Edits to a helical minibinder against a Flavobacterium ferredoxin subunit

Target sequence: MKKHLLYLLIFPLFLCCSKDENKRNTNPFLPDYSFSIIIDPDLPLYAELKTAINPVLITSANVGVNGIFVIKISDTNFLAWEANCPNQYPSECSRMVKLNNTTAKCNCDGLEYSLLTGVGGGNYTLKPYRVEILGTTIRVYN

Starting binder sequence: QQEEEEQEFQEFREMVESHMLAFREAMRNNQQGGEEMKKFAKELEEQVKEAYKKQLEQQKKQQ

Structure prediction before any mutation:
Amino acid sequence: MKKHLLYLLIFPLFLCCSKDENKRNTNPFLPDYSFSIIIDPDLPLYAELKTAINPVLITSANVGVNGIFVIKISDTNFLAWEANCPNQYPSECSRMVKLNNTTAKCNCDGLEYSLLTGVGGGNYTLKPYRVEILGTTIRVYN
Amino acid sequence: QQEEEEQEFQEFREMVESHMLAFREAMRNNQQGGEEMKKFAKELEEQVKEAYKKQLEQQKKQQ
Repeated sequence: MKKHLLYLLIFPLFLCCSKDENKRNTNPFLPDYSFSIIIDPDLPLYAELKTAINPVLITSANVGVNGIFVIKISDTNFLAWEANCPNQYPSECSRMVKLNNTTAKCNCDGLEYSLLTGVGGGNYTLKPYRVEILGTTIRVYN
Repeated sequence: QQEEEEQEFQEFREMVESHMLAFREAMRNNQQGGEEMKKFAKELEEQVKEAYKKQLEQQKKQQ
């Protein structure tokens, strides 16, 4: 008979049911460019994506603001993140580097970000992009 | 016993991946995430690392 659970029920109700418009979702440092790229892990350039938790930095023209990181979680789950530091305007130092298989580092401010969750230093987390699985290829887009 | 442990691990991994997808969708709508979202992210990241550490150990048996 756990009567004290009522305190917990009130908390989620106020947070979970809020359906606001998308006003607070924008990152003031990063423009919101539309793009679409098809990535084929069977090509040598992208072969690292065949292995889970082995991210690839893609710097092709017109992909994200300053490139993207793509990381495989499973055969049905890929994540994609903007490669420009989320707390820096685009500049010569602002495209992050892969520090290890789960972490990207911003060379402008030294902050590090998880490629698994997008959380790191600074006020803003990594900008996520959508991923669509198309048989043996994936499509990353915004 | 061995089959049971393997099944439990598979279920754990699938649950973690499901939460990763839900978390990414929430981040798309709120990149400044509150403290609750950041706490959940930290717990989720630890669970992801645990799951894939076990996979790496299994791959070493292929030497």

The target is the ferredoxin subunit of a nitrite reductase or ring-hydroxylating dioxygenase. The 63-residue binder lays two helices across a site that includes target Ile73, Leu79, Trp81, Leu116, Thr117 and Val119, along with the more polar Ser74, Ser114 and Arg130. All structures and effects on binding are computed estimates, plausible but not measured.

The first design carries Y52K, replacing a helix 2 tyrosine that rests on target Ile53. The likely effect is weaker binding, so the starting design stays. The variant cannot be placed on the target with confidence, but lysine is presumably a poorer partner for isoleucine than an aromatic ring.

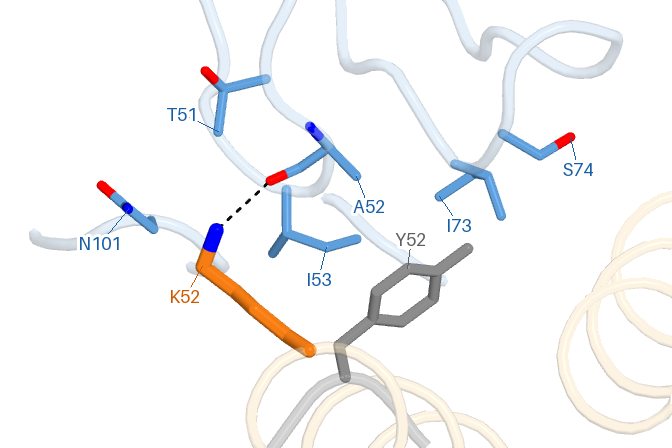
Y52K near target Ala52, Ile53 and Ile73, with the old side chain in gray, the new one in orange and target residues in blue. Throughout, dashed lines are the polar contacts of just the one model drawn; the discussion ignores those that don't recur across predictions.

R24I replaces a helix 1 arginine that lies against target Leu79 and hydrogen-bonds to the backbone of target Tyr129. The edit greatly raises predicted affinity, and this becomes the best design so far. Ile24 settles against target Trp81 and Pro128, and the binder shifts: its Glu25 forms a salt bridge with target Arg130, its Gly33 makes a backbone hydrogen bond with target Asn123, and its Lys38 meets target Val119. A compact hydrophobic side chain probably suits the tryptophan and proline rings better than a long charged one.

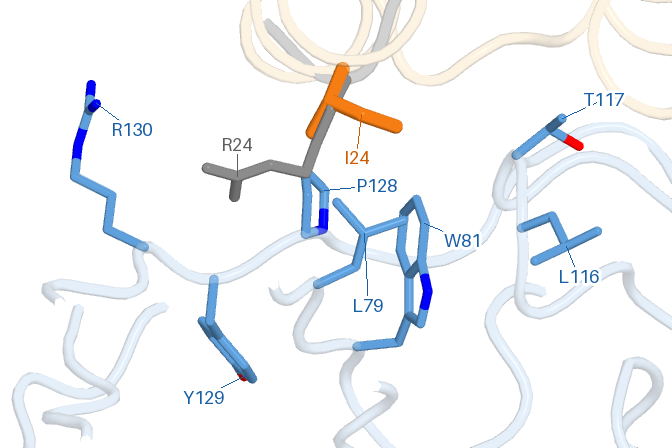
R24I with target Leu79, Trp81, Pro128 and Tyr129.

R28Q alters the arginine one turn further along, which touches target Pro128 and, despite their shared charge, target Arg130. Affinity is estimated to be far lower than that of the best design so far, and the edit is dropped. No reliable pose emerges, but the arginine's packing may be worth more than any relief from repulsion.

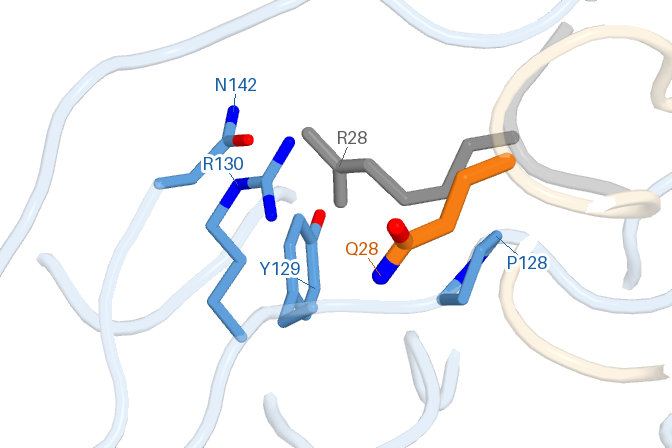
R28Q with target Pro128 and Arg130.

M37E/V48I changes helix 2, where Met37 grazes target Val119 and Thr125 and Val48 sits on target Leu116. Against the best design so far, the pair ranks far lower for predicted binding and is set aside. Ile48 keeps its partner, but Glu37 makes no lasting contact, and binder Gly33 loses its bond to target Asn123. A charge beside target Val119 may unsettle the binder's loop, although the two edits are not separated.

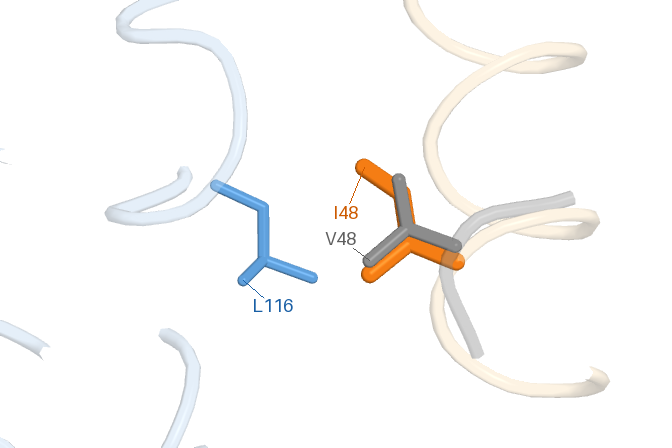
V48I with target Leu116.

V48E puts an acid in place of the same valine on target Leu116. It severely hurts modelled binding and is not kept. Glu48 only brushes target Ile53, Ile73 and Leu116, and new hydrogen bonds elsewhere do not compensate. These aliphatic residues probably offer a carboxylate nothing in return for the water it would give up.

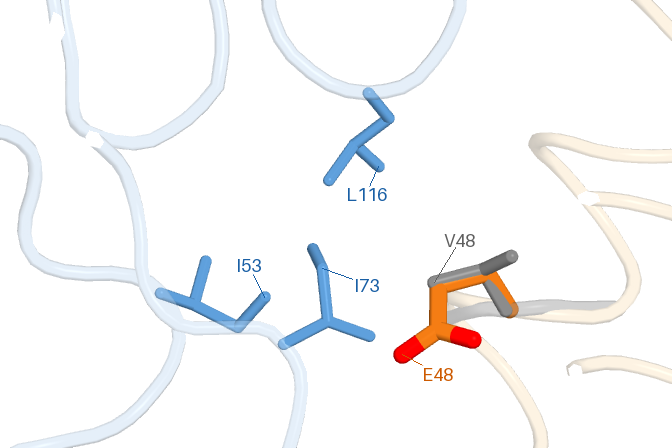
V48E with target Ile53, Ile73 and Leu116.

E45Q neutralizes a helix 2 glutamate that hydrogen-bonds to target Ser114 and leans on target Leu116. Binding is expected to weaken, so Glu45 stays. Glutamine preserves both contacts, though binder Met20 leaves target Leu79 and binder Lys49 leaves target Leu116, while the end of helix 2 gains contacts. The charged carboxylate may be the better acceptor for the serine hydroxyl.

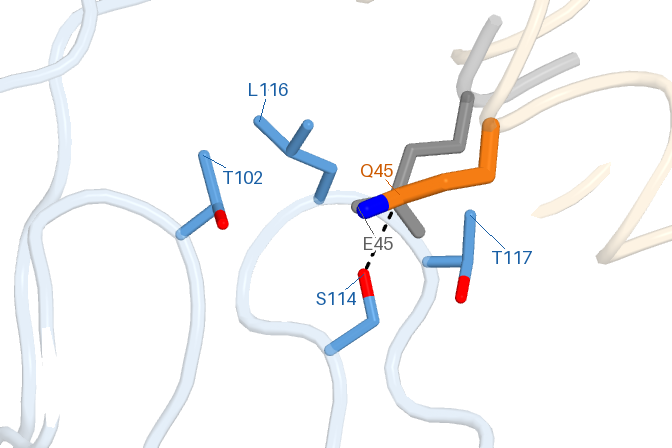
E45Q with target Ser114 and Leu116.

E11Y/E43Q replaces Glu11 in helix 1, which has no consistent partner, and Glu43 in helix 2, which skims target Leu9. Together the edits lower predicted affinity and are discarded. Neither new residue holds a contact with the target, so the interface does not explain the loss.

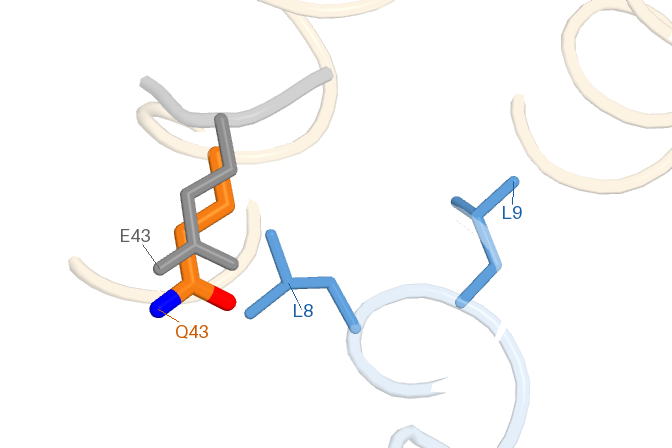
E43Q with target Leu8 and Leu9.

F40S removes a helix 2 ring that lies on target Leu9 and Leu13. Estimated affinity is close to that of the best design so far, which is retained. Ser40 has no stable contact, binder Leu44 now meets target Thr117, and binder Glu17 leaves target Ile73. Packing against the target's N-terminal leucines appears dispensable.

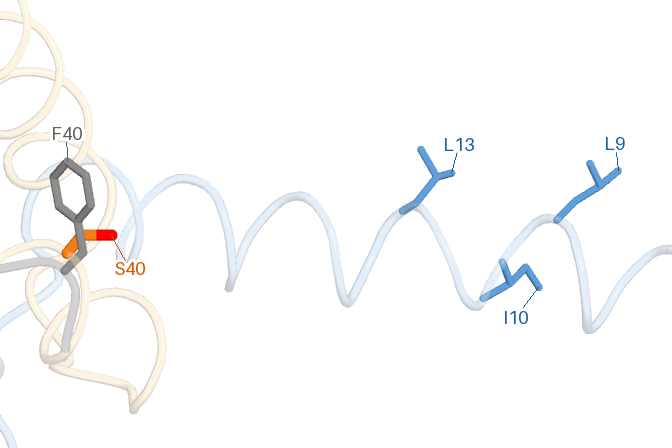
F40S with target Leu9, Ile10 and Leu13.

E50R reverses the charge of a helix 2 residue in glancing contact with target Lys2. The design ranks about level with the best so far for predicted binding and is not adopted. Arg50 finds no steady partner. The binder shifts, gaining hydrogen bonds to the backbone of target Ile73 and Thr125 while its Met20 parts from target Leu79, changes that may roughly cancel.

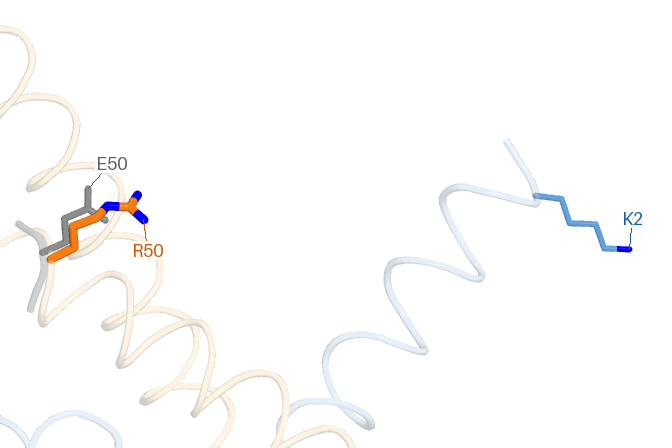
E50R with target Lys2.

M20Y/Y52N replaces Met20 in helix 1, nestled among target Ile73, Leu79 and Leu116, and Tyr52, which covers target Ala52 and Ile53. The pair hurts computed binding badly and is dropped. Tyr20 keeps those neighbors and adds a hydrogen bond to the target Leu116 backbone, while Asn52 reaches only target Ile53 and binder Phe23 loses target Val119. Crowding at position 20, a smaller nonpolar surface at 52, or both could be responsible.

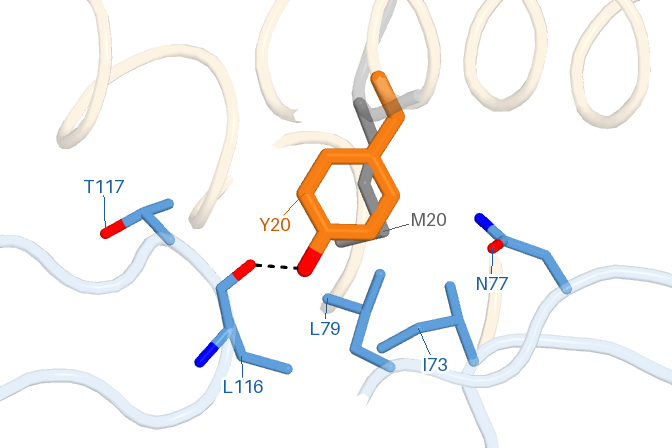
M20Y with target Ile73, Leu79 and Leu116.

L44F enlarges a helix 2 leucine that lightly touches target Leu6 and Thr117. The predicted effect is weaker binding, and Leu44 remains. Phe44 still only grazes target Thr117, and the binder moves, with its Tyr52 trading target Ala52 for Ile73. The ring may displace the helix without improving the local fit.

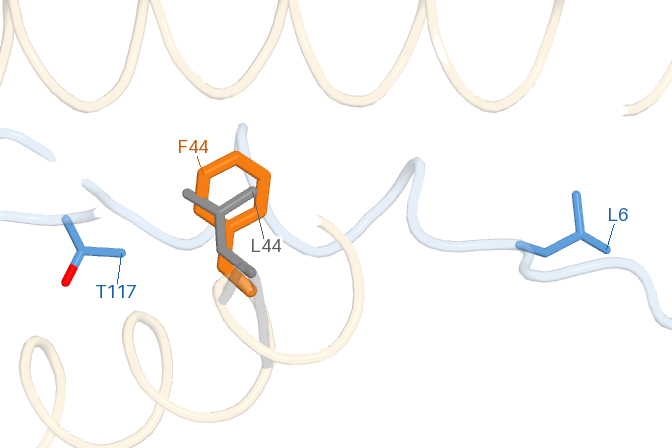
L44F with target Leu6 and Thr117.

N30H/K54Y changes Asn30 in the binder's loop, which hydrogen-bonds to target Asn25, and Lys54 in helix 2, which has no regular contact. The edits reduce modelled affinity and are not carried forward. His30 merely brushes target Asn22 and Asn25, Tyr54 engages nothing steadily, and binder Met20 and Met27 lose target Leu79 and Trp81, respectively. These losses may outweigh new contacts at the end of helix 2, but neither edit can be singled out.

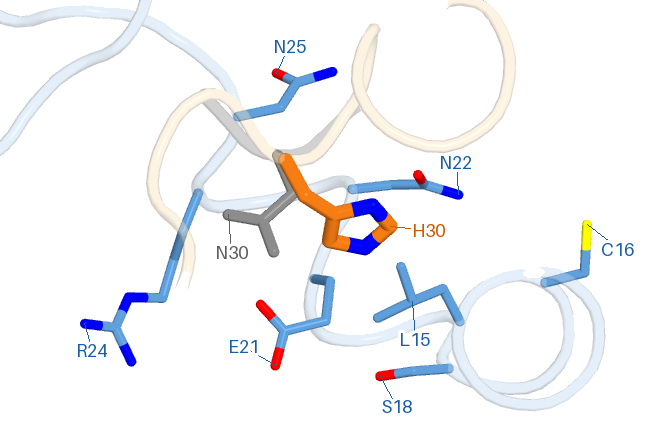
N30H with target Asn22 and Asn25.

V48I/A51L enlarges Val48, on target Leu116, and Ala51, a turn away and without a steady partner. Affinity is estimated to be far higher than that of the best design so far, and both edits join R24I. Ile48 spans target Ile73 and Leu116, with Leu51 just reaching the same Ile73. Binder Glu17 also gains hydrogen bonds to target Thr76 and Asn77. Fuller coverage of the hydrophobic patch is a plausible cause, though the credit belongs to the pair. The result also points toward M37E as the problem in M37E/V48I.

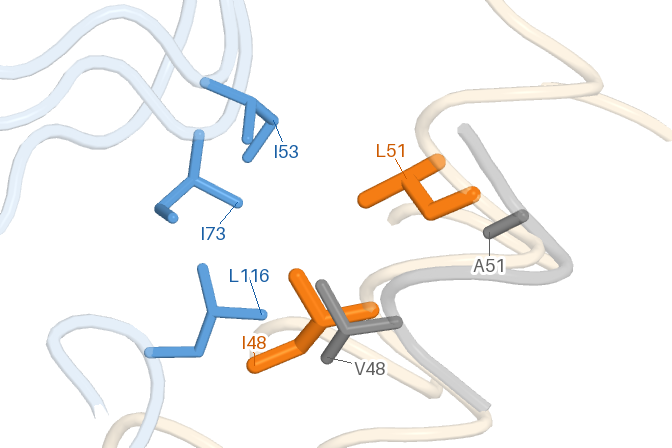
V48I/A51L with target Ile53, Ile73 and Leu116.

M20I puts a branched side chain where methionine now touches target Ile73, Asn77 and Leu79. It neither clearly helps nor hurts predicted binding, so Met20 stays. Ile20 keeps only target Leu79, and binder Glu17 loses its bond to target Asn77. A medium-sized hydrophobic residue seems sufficient here.

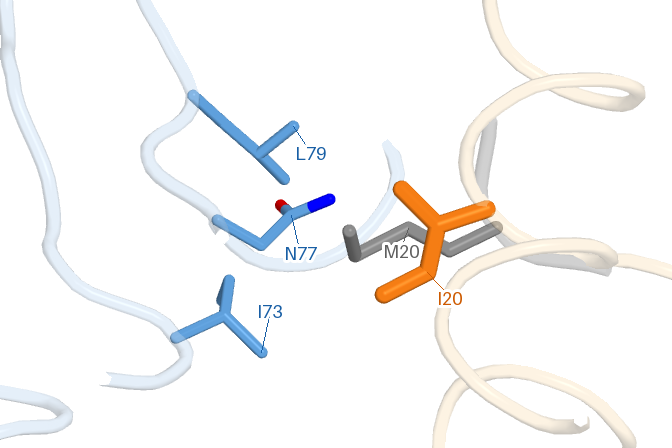
M20I with target Ile73, Asn77 and Leu79, the old binder laid onto the new pose.

R28Q/L56K changes Arg28, which lies along target Pro128 and Arg130 and hydrogen-bonds to that proline's backbone, and Leu56, a helix 2 residue with no lasting contact. Binding is expected to become much weaker, and both edits are dropped. Gln28 keeps only the packing against the proline, Lys56 finds no partner, and the salt bridge from binder Glu25 to target Arg130 disappears. Since R28Q also fares badly alone, it is the likelier cause.

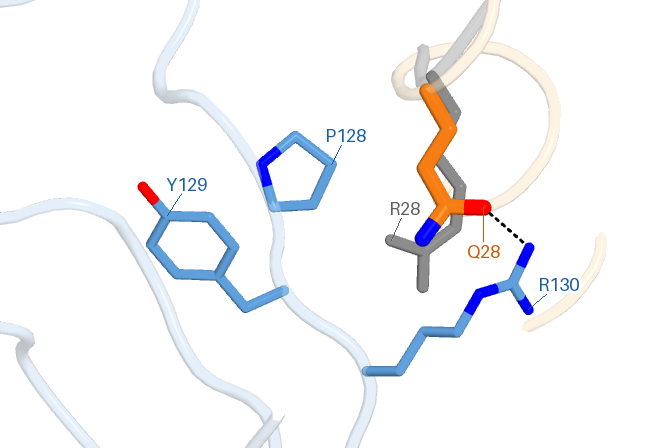
R28Q with target Pro128, Tyr129 and Arg130.

F23A removes the helix 1 ring that covers target Thr117 and Val119. This sharply lowers computed affinity, and Phe23 is retained. Ala23 makes no stable contact and the binder shifts, its Arg28 losing its packing against target Pro128. The ring probably both buries surface and holds the helix in position.

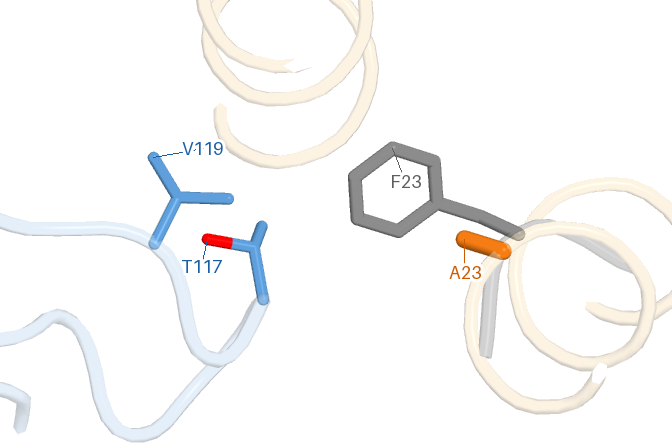
F23A with target Thr117 and Val119.

E45M places a nonpolar side chain where glutamate engages target Ser114 and Leu116. Estimated affinity falls far below that of the best design so far, and the edit is not kept. Met45 still rests on the leucine but loses the serine hydrogen bond, and binder Lys49 leaves target Leu116. Together with the milder loss from E45Q, this suggests that the position needs a good hydrogen-bond acceptor, preferably a charged one.

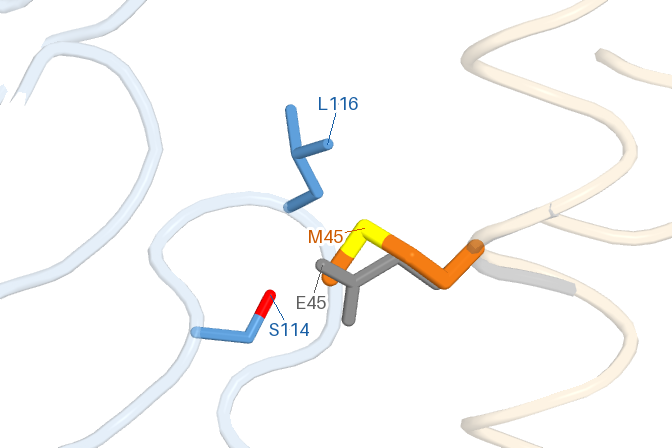
E45M with target Ser114 and Leu116, the old binder laid onto the new pose.

The best design overall is R24I/V48I/A51L, which has a confidently modelled interface and is predicted to bind far better than the start.

Final binder sequence: QQEEEEQEFQEFREMVESHMLAFIEAMRNNQQGGEEMKKFAKELEEQIKELYKKQLEQQKKQQ

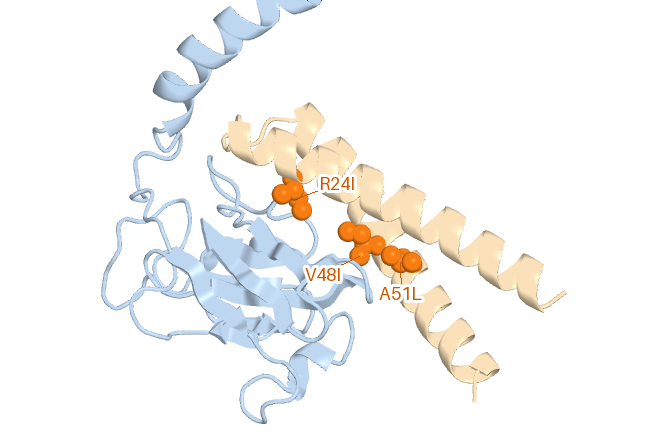
The final complex, with the target in pale blue, the binder in pale orange and the R24I, V48I and A51L side chains as orange spheres.

The predictions favor a binder that covers this target's nonpolar surface with closely fitting side chains. These are isoleucine at binder position 24 against target Trp81 and Pro128, phenylalanine at 23 over target Thr117 and Val119, and isoleucine at 48, paired with leucine at 51, by target Ile73 and Leu116. Methionine or isoleucine serves at 20, and tyrosine is preferred at 52, beside target Ile53. Around this core, they favor binder Glu45 for target Ser114 and binder Arg28 along target Pro128. Polar contacts from binder Glu17, Glu25 and Gly33 accompany the gains, though those positions are not tested directly.

The predictions argue against charge at binder positions 48 and 52, and probably 37, and against shrinking Phe23, enlarging Leu44 to phenylalanine, or neutralizing Glu45 or Arg28, even though that arginine sits near a like charge. Edits at 40 and 50, which face the target's N-terminal segment, bring no predicted gain.